Residue replacements in a nanobody against baseplate assembly protein GpJ

The target was baseplate assembly protein GpJ from Pseudomonadota: MVENALNSENVRPVADRLTVRSAEIIPYRVEATIFLYPGPEAEPVMAAAKASLQKYIASQTRLGRDIRRSAIFAALHVEGVQRVELASPLADVVLNKTQAASCTQWSVTNGGTDE

The starting binder was this nanobody, numbered sequentially along its chain: QVQLVESGGGLVQAGGSLRLSCAASGRISNIDAMGWYRQAPGKQRELVAAISSGGTTTYGDFVKGRFTISRGNAKNTVYLQMNSLSVEDTAVYYCAAEIILPARYPGEPLKPELYWGQGTQVTVSS

The predicted pose of the binder on its target:
């Protein structure tokens, strides 16, 4: 299907290979360990961090939306988190306007408590 | 099997330079990114530098322009040029790569997985 808005603001009479492309999908993964301040309730903090990460992942599914390591750190640093170690993505996923990122898997592991 | 092999570590005086290299070998469909982490005794592992298949680079804040990551002519090789080294740079440096293996059967979903080298020691003397 030809998508006028997706391909350009202007009608092009020339047969550029209209890619309806479906955006090119660039896969990435998130692998992180979070360390919590001492306290009795790790489960709520872990759940909040995971929910915040999922919200970030969802917000970045639009075309041209980069995946930044710094933003993932920020998303995981909910109340109760002392620090975050981020193993993946290894580099920022920088996209052009025809690409979208897709998180193929994510994991957030409780690394224990730290001051 | 995939292997990441580092080389170029060693002893260097403060202010000096080293160049690390890492090569990935084995059955590989794609390498999404390669890079370097380091870990000093008693410290957590931290990102030094990474480069994506598209050429995007990322550096740890402590690098402050002293290190440069680059890809070799073969896309399975990465180099880290380390200049203006100081004692705080002493650590084991680990090559890391996000690698997609060839499908084992038609239709297998392909996912990048993170692989690590065995590490190479960098020691900066005062």
């Amino acid at each position: 299907m030809v998508e006028n808005a997706l391909n350009s603001e202007n009608v092009r009479p020339v047969a550029d290979r209209l890619t309806v492309r479906s955006a090119e999908i660039i896969p990435y993964r998130v692998e992180a360990t979070i360390f919590l301040y001492p306290g009795p309730e790790a489960e709520p903090v872990m759940a909040a961090a995971k929910a915040s990460l999922q919200k970030y992942i969802a917000s970045q599914t639009r075309l041209g939306r980069d995946i930044r390591r710094s933003a993932i750190f920020a998303a995981l640093h909910v109340e109760g988190v002392q620090r975050v170690e981020l193993a993946s993505p290894l580099a920022d996923v920088v996209l052009n306007k025809t690409q979208a990122a897709s998180c193929t898997q994510w994991s957030v592991t409780n690394g224990g408590t730290d001051e | 099997q995939v292997q990441l092999v580092e080389s170029g570590g060693g002893l260097v005086q403060a202010g000096g330079s080293l160049r690390l290299s890492c090569a990935a070998s084995g059955r590989i469909s794609n390498i999404d990114a390669m890079g370097w982490y380091r870990q000093a005794p008693g410290k957590q592992r931290e990102l030094v530098a990474a480069i994506s298949s598209g050429g995007t680079t990322t550096y740890g804040d402590f690098v402050k322009g002293r290190f440069t990551i680059s890809r070799g002519n073969a896309k399975n090789t990465v180099y880290l040029q380390m200049n203006s080294l100081s004692v705080e740079d002493t650590a084991v440096y680990y090559c890391a790569a996000e690698i997609i293996l060839p499908a084992r059967y038609p239709g297998e979903p392909l996912k990048p997985e993170l692989y690590w080298g065995q590490g190479t020691q960098v020691t900066v003397s005062s």

All structures and binding outcomes described here were predicted by computation, and none was measured.

The first mutant carried L110P in the binder's CDR3. The starting design could not be placed reliably on the target, so L110 had no assignable contacts. Under L110P, predicted affinity moved sharply upward. A defined complex emerged, with P110 resting against target P27. Proline restricts the backbone, so it may have steadied the loop while offering a small nonpolar contact. The replacement was carried forward.

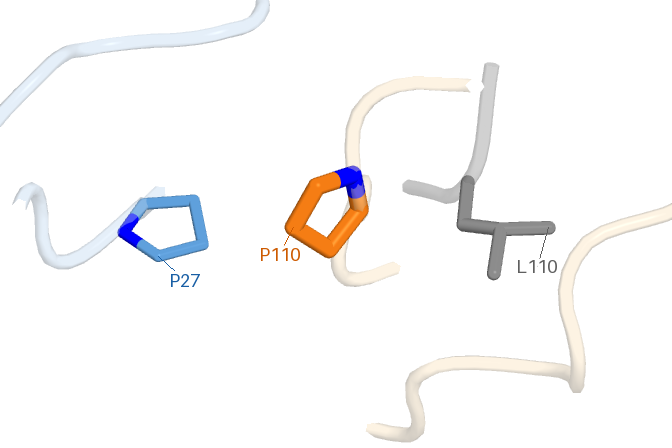
L110P is shown beside target P27, with the old side chain in gray, the new one in orange and the target in blue. Throughout, dashed lines are the polar contacts of just the one model drawn; the description keeps to bonds found in a majority of the models.

The next mutant combined E113N/L114D in CDR3. E113 had hydrogen-bonded to target Q105, and L114 had lain against target A87 and L90. This mutant was predicted to bind far less strongly than the best design so far. It had no reliable placement and was dropped. Putting charged aspartate against nonpolar side chains was a plausible cost, although the effects of the two replacements could not be separated.

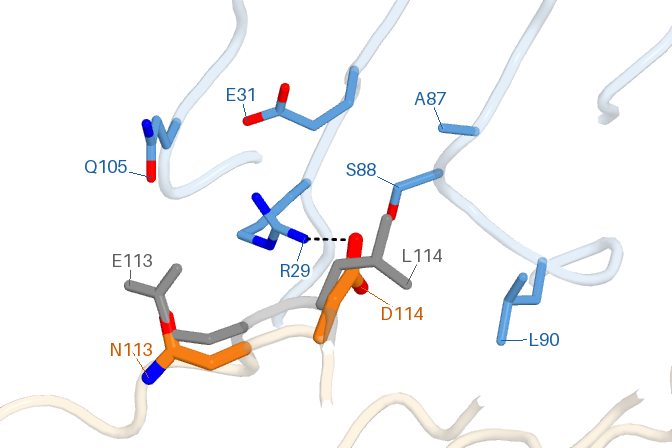
E113N/L114D is shown with target residues including A87, L90 and Q105.

In CDR1, A33I enlarged an alanine that had touched target L90. With A33I, the modelled complex seemed much more loosely bound, and no dependable binding geometry remained. The space beside L90 probably accommodated a methyl group but not a larger, branched side chain. Alanine stayed.

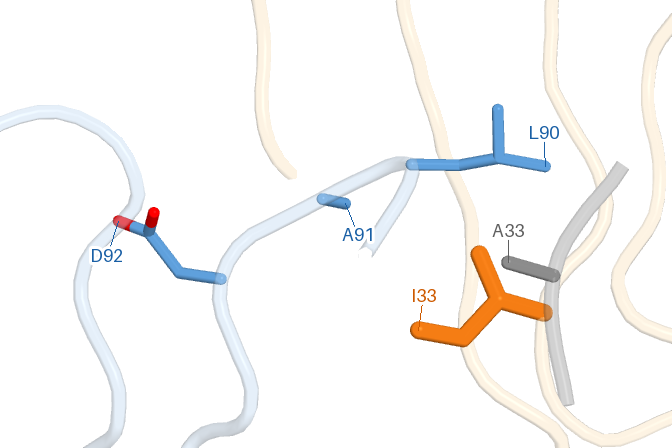
A33I is shown near target L90, A91 and D92.

L114P changed only the binder leucine that had met target A87 and L90. Introduced into the best design so far, it produced a large loss in predicted binding and left the nanobody's position uncertain. Proline lacks leucine's reach and constrains the backbone, and either could have disrupted the contact. Leucine was retained.

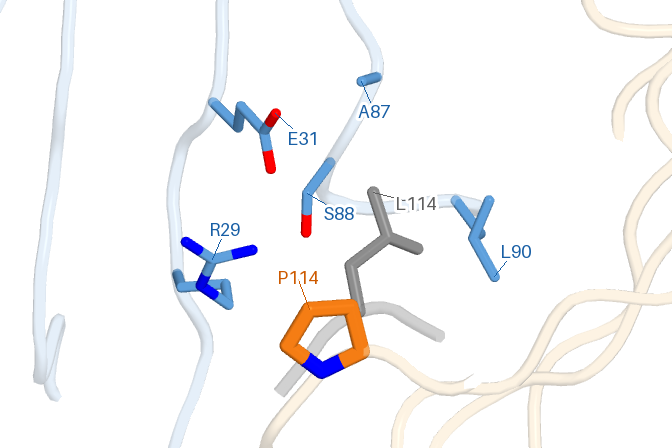
L114P is shown with target R29, E31, A87, S88 and L90.

P102R/Y105R put arginines at two CDR3 positions that had made no consistent contact with the target. The model estimated that the pair greatly diminished binding, and it was discarded. Neither arginine found a lasting partner, so direct contacts did not explain the result. A change in loop shape or the added positive charge might have been responsible.

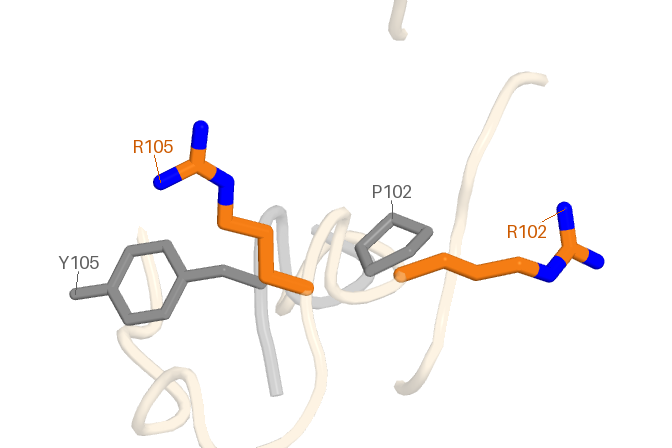
P102R/Y105R is shown with no target residue near enough to draw.

L114E placed an acidic side chain where the binder's leucine had leaned on target A87 and L90. The prediction suggested that it left affinity far lower, with no trustworthy arrangement of the complex. Glutamate has ample length, but burying its charge against nonpolar groups would be costly. It was not kept.

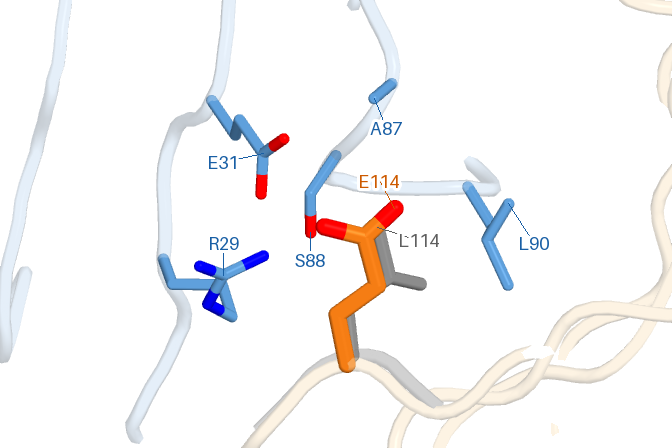
L114E is overlaid on the earlier design's pose, near target A87, S88 and L90.

K111L replaced a CDR3 lysine that had only grazed target T104. Under K111L, computed affinity fell steeply, so lysine stayed. Leucine grazed T104 too, but binder Y37 lost its packing against target A87, and binder P110 lost its contact with target P27. The cost therefore seemed to arise elsewhere in the interface, perhaps through a change in how the loop sat.

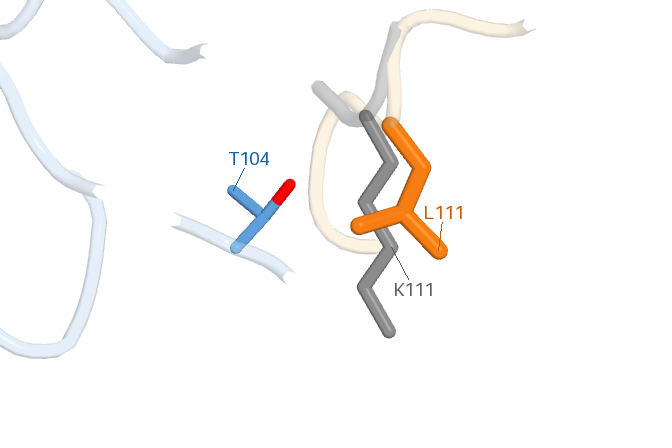
K111L is shown beside target T104.

E98M altered a CDR3 glutamate that had hydrogen-bonded to target S88 and the backbone of L90 while pressing against P89 and L90. The mutant was expected to bind much less strongly than the best design so far. It could not be positioned with confidence and was set aside. Methionine is roughly as long as glutamate but lacks its carboxylate, which suggested that packing could not stand in for those hydrogen bonds.

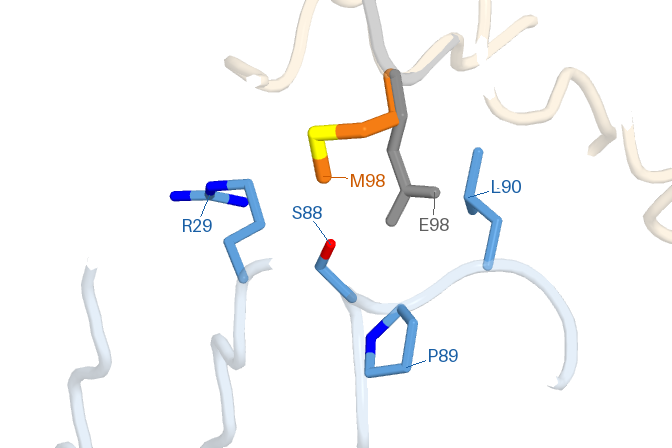
E98M is overlaid on the earlier design's pose, near target R29, S88, P89 and L90.

A33V/E113Y changed both the CDR1 alanine beside target L90 and the CDR3 glutamate bonded to target Q105. With this pair, the predicted complex seemed far looser and had no well-defined geometry. Valine may have crowded L90, as suspected for isoleucine, and tyrosine may have disturbed the bond to Q105. Neither could be blamed alone, and neither was carried forward.

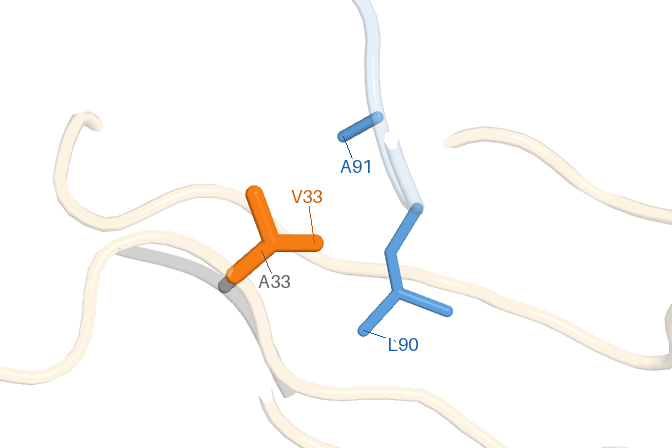
A33V is overlaid on the earlier design's pose, near target L90 and A91.

G54S/T56I lay in CDR2, where G54 had no regular partner and T56 had only brushed target A91, D92 and V94. Added to the best design so far, the pair produced a gain in predicted binding. S54 still had no regular partner, whereas I56 settled against target V94. Elsewhere, binder R45 gained packing against target E85, and binder P112 formed a backbone hydrogen bond to target R29. The nonpolar match of isoleucine and valine was a likely contributor, though it was not tested alone. Both replacements joined L110P.

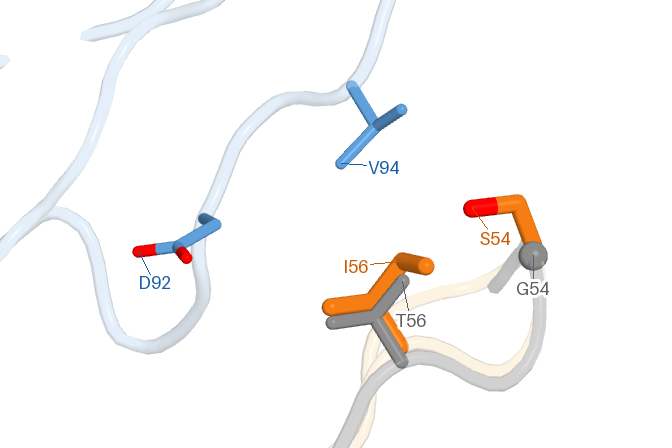
G54S/T56I is shown with target D92 and V94.

E98S/L114D shortened the binder glutamate that had engaged target S88, P89 and L90, and put a charge in place of the leucine beside target A87 and L90. By the model's estimate, binding was severely diminished, and no credible placement remained. Serine was probably too short to preserve the hydrogen bonds and aspartate too polar for the leucine's site, but their shares of the loss were unknown. The pair was dropped.

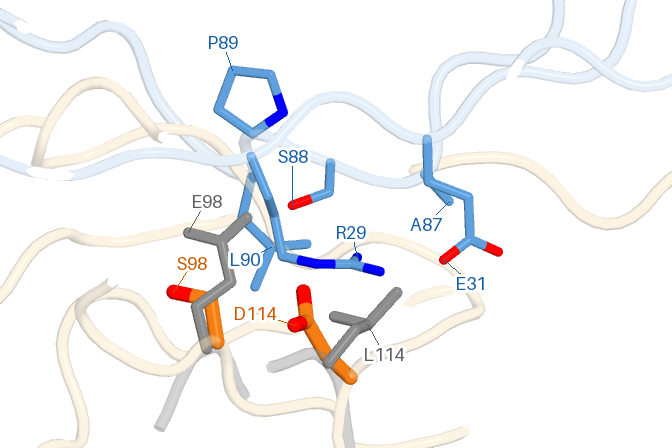
E98S/L114D is overlaid on the earlier design's pose, near target A87, S88, P89 and L90.

In CDR2, T58N replaced a threonine that had hydrogen-bonded to the backbone of target L90. It appeared that T58N left predicted affinity higher. N58 lay against target R69 and A91 and hydrogen-bonded to both the backbone and side chain of D92. Binder I56 also gained contact with D92, while binder R45 lost its packing and salt bridge with target E85. Asparagine's amide can both donate and accept hydrogen bonds, and its fit to this target loop seemed to outweigh the losses. T58N was kept.

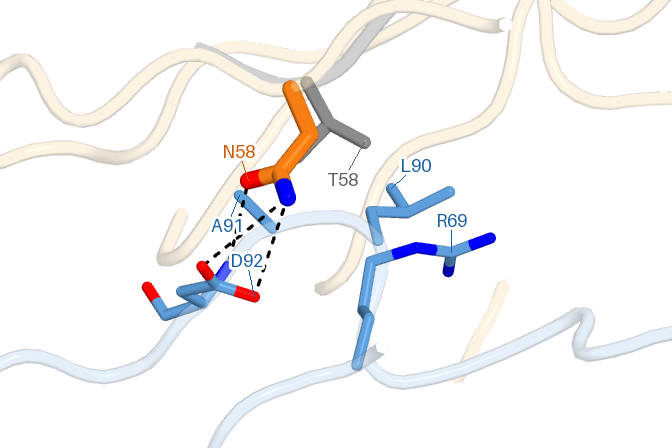
T58N is shown with target R69, L90, A91 and D92.

E98H put a ring in place of the CDR3 glutamate that had bonded to target S88 and the L90 backbone. Under E98H, modelled affinity moved far downward, and the binder had no convincing position on the target. Histidine can form hydrogen bonds, so polarity alone was apparently insufficient. Together with the methionine result, this pointed to a need for glutamate's particular shape and acceptor atoms. E98 stayed.

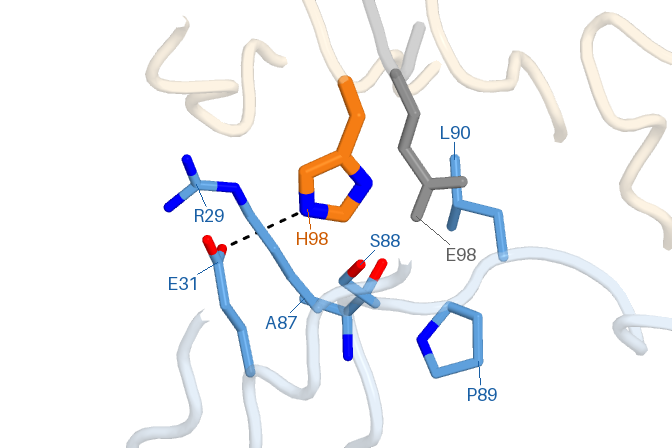
E98H is shown with target residues including S88, P89 and L90.

L114Q introduced a neutral amide at the binder's contact with target A87 and L90. This mutant was predicted to bind far more weakly than the best design so far and was rejected. Q114 hydrogen-bonded to the backbone of A87 but did not reproduce leucine's packing. Binder Q44 and A50 gained contacts with target E85 and A91, respectively. However, binder Y37 and I56 lost their packing against target A87 and D92, and binder E113 lost its bond to target Q105. The new interactions apparently could not make up for the nonpolar contact and those lost with it.

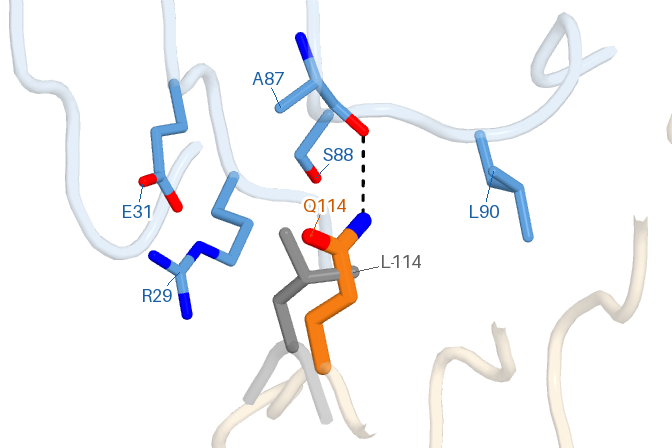
L114Q is shown with target R29, E31, A87, S88 and L90.

L114V kept the same binder position nonpolar but shortened the side chain that had reached target A87 and L90. With L114V, the computed complex seemed much less tightly bound. Valine only skimmed target E31, A87 and S88. Binder Y37 again lost its packing against A87, and binder E113 its bond to target Q105. Taken together, the replacements here suggested that the site needed both leucine's reach and its hydrophobicity. L114 was retained.

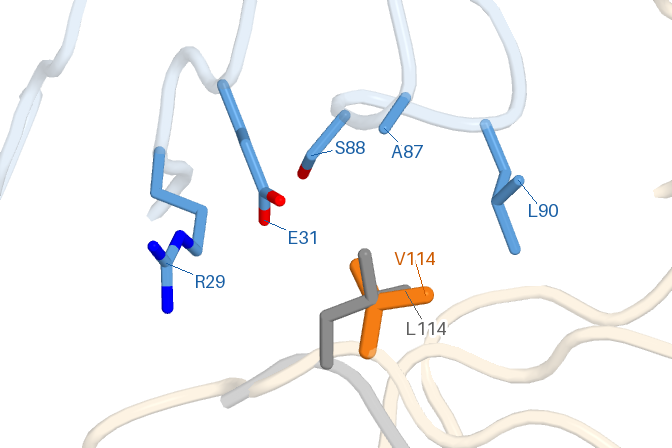
L114V is shown with target residues including E31, A87, S88 and L90.

I56S/P112T changed the CDR2 isoleucine lying against target D92 and V94 and a CDR3 proline lying against target P27 and Y28. In the best design so far, the pair produced a loss in predicted binding and was not adopted. S56 made only glancing contact with target A91, D92 and V94. T112 met target Y28 and R29, with a backbone hydrogen bond to R29, and binder A50 gained contact with target A91. Reduced packing at V94, a more flexible CDR3 or both could have explained the decline.

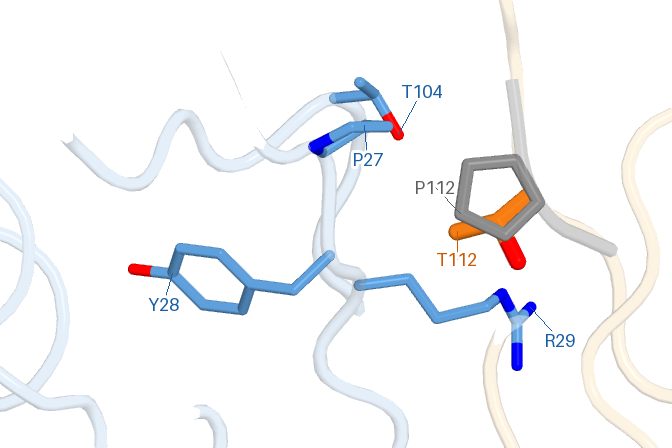
P112T is shown with target P27, Y28, R29 and T104.

E113A removed the CDR3 carboxylate that had hydrogen-bonded to target Q105. The model estimated that this diminished binding. Alanine only lightly touched target A87, and the nanobody shifted. Binder Y37 gave up its hydrogen bonds to the backbone of target L86 and A87, along with its packing against A87, and bonded to the L90 backbone instead. Binder D32 gained a salt bridge with target R29, and binder L47 met target A91. E113 thus seemed to help hold the binder in register, and it was kept.

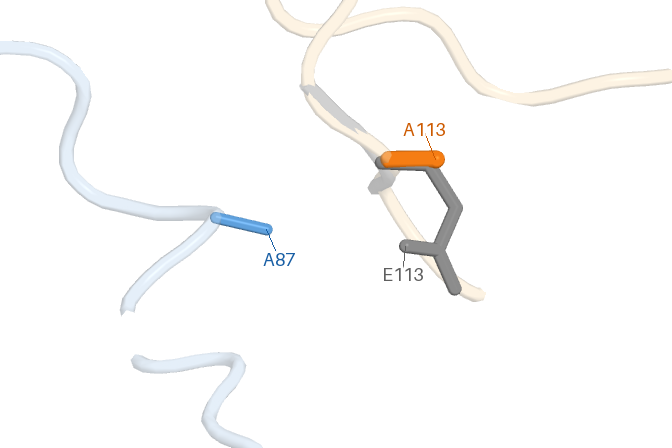
E113A is shown near target A87, with the old binder overlaid on the new pose.

A97V enlarged a CDR3 alanine that had been in marginal contact with target L90. It seemed to leave predicted affinity much lower and was discarded. Valine's contact with L90 remained marginal. Binder A50, I100 and P112 gained contacts with target A91, P27 and R29, respectively, but binder I56 and E98 lost their packing against target D92 and P89, and binder E113 lost its bond to target Q105. Extra bulk at the base of CDR3 may have displaced more important neighbors.

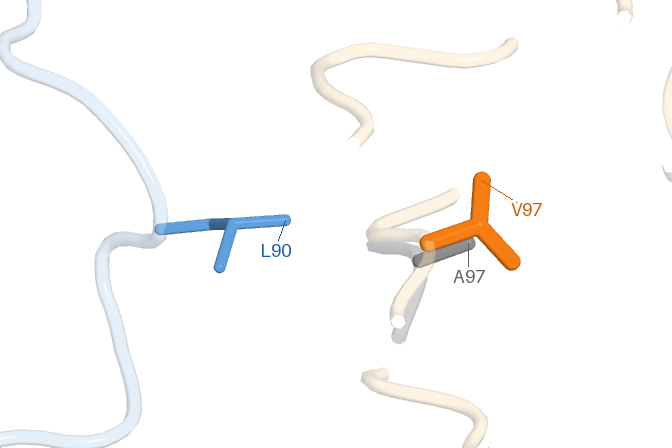
A97V is shown beside target L90.

The best design overall carried G54S/T56I/T58N/L110P, had a confidently modelled interface and was predicted to bind far more strongly than the start: QVQLVESGGGLVQAGGSLRLSCAASGRISNIDAMGWYRQAPGKQRELVAAISSSGITNYGDFVKGRFTISRGNAKNTVYLQMNSLSVEDTAVYYCAAEIILPARYPGEPPKPELYWGQGTQVTVSS

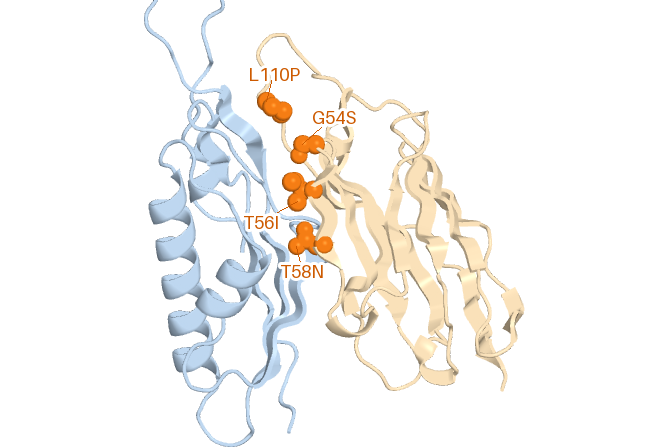
The whole final complex is shown with the target in pale blue, the binder in pale orange and the side chains that differ from the start as orange spheres.

The predictions favored a binder that enclosed target L90 with closely fitted nonpolar groups and hydrogen-bonded to the nearby backbone. Binder A33, Y37, A50, A96, E98 and L114 all touched L90. Among those varied, position 33 favored a small alanine, 98 a glutamate able to bond to target S88 and the L90 backbone, and 114 a leucine reaching both A87 and L90. In the framework, Y37 bonded to the backbone of target L86 and A87, and Q44 to target R83, although neither was varied.

Around this core, the predictions favored asparagine at binder position 58 for target D92 and, on evidence from paired replacements only, isoleucine at 56 for target V94. In CDR3 they favored proline at 110 against target P27, lysine at 111 and glutamate at 113 beside target Q105 and, less certainly, proline at 112 against target P27 and Y28. They disfavored extra bulk at binder positions 33 and 97, polar or shorter side chains at 114, loss of glutamate at 98 or 113, and the arginine pair at 102 and 105. Even CDR3 positions with little or no target contact could be costly to change in the modelled complex.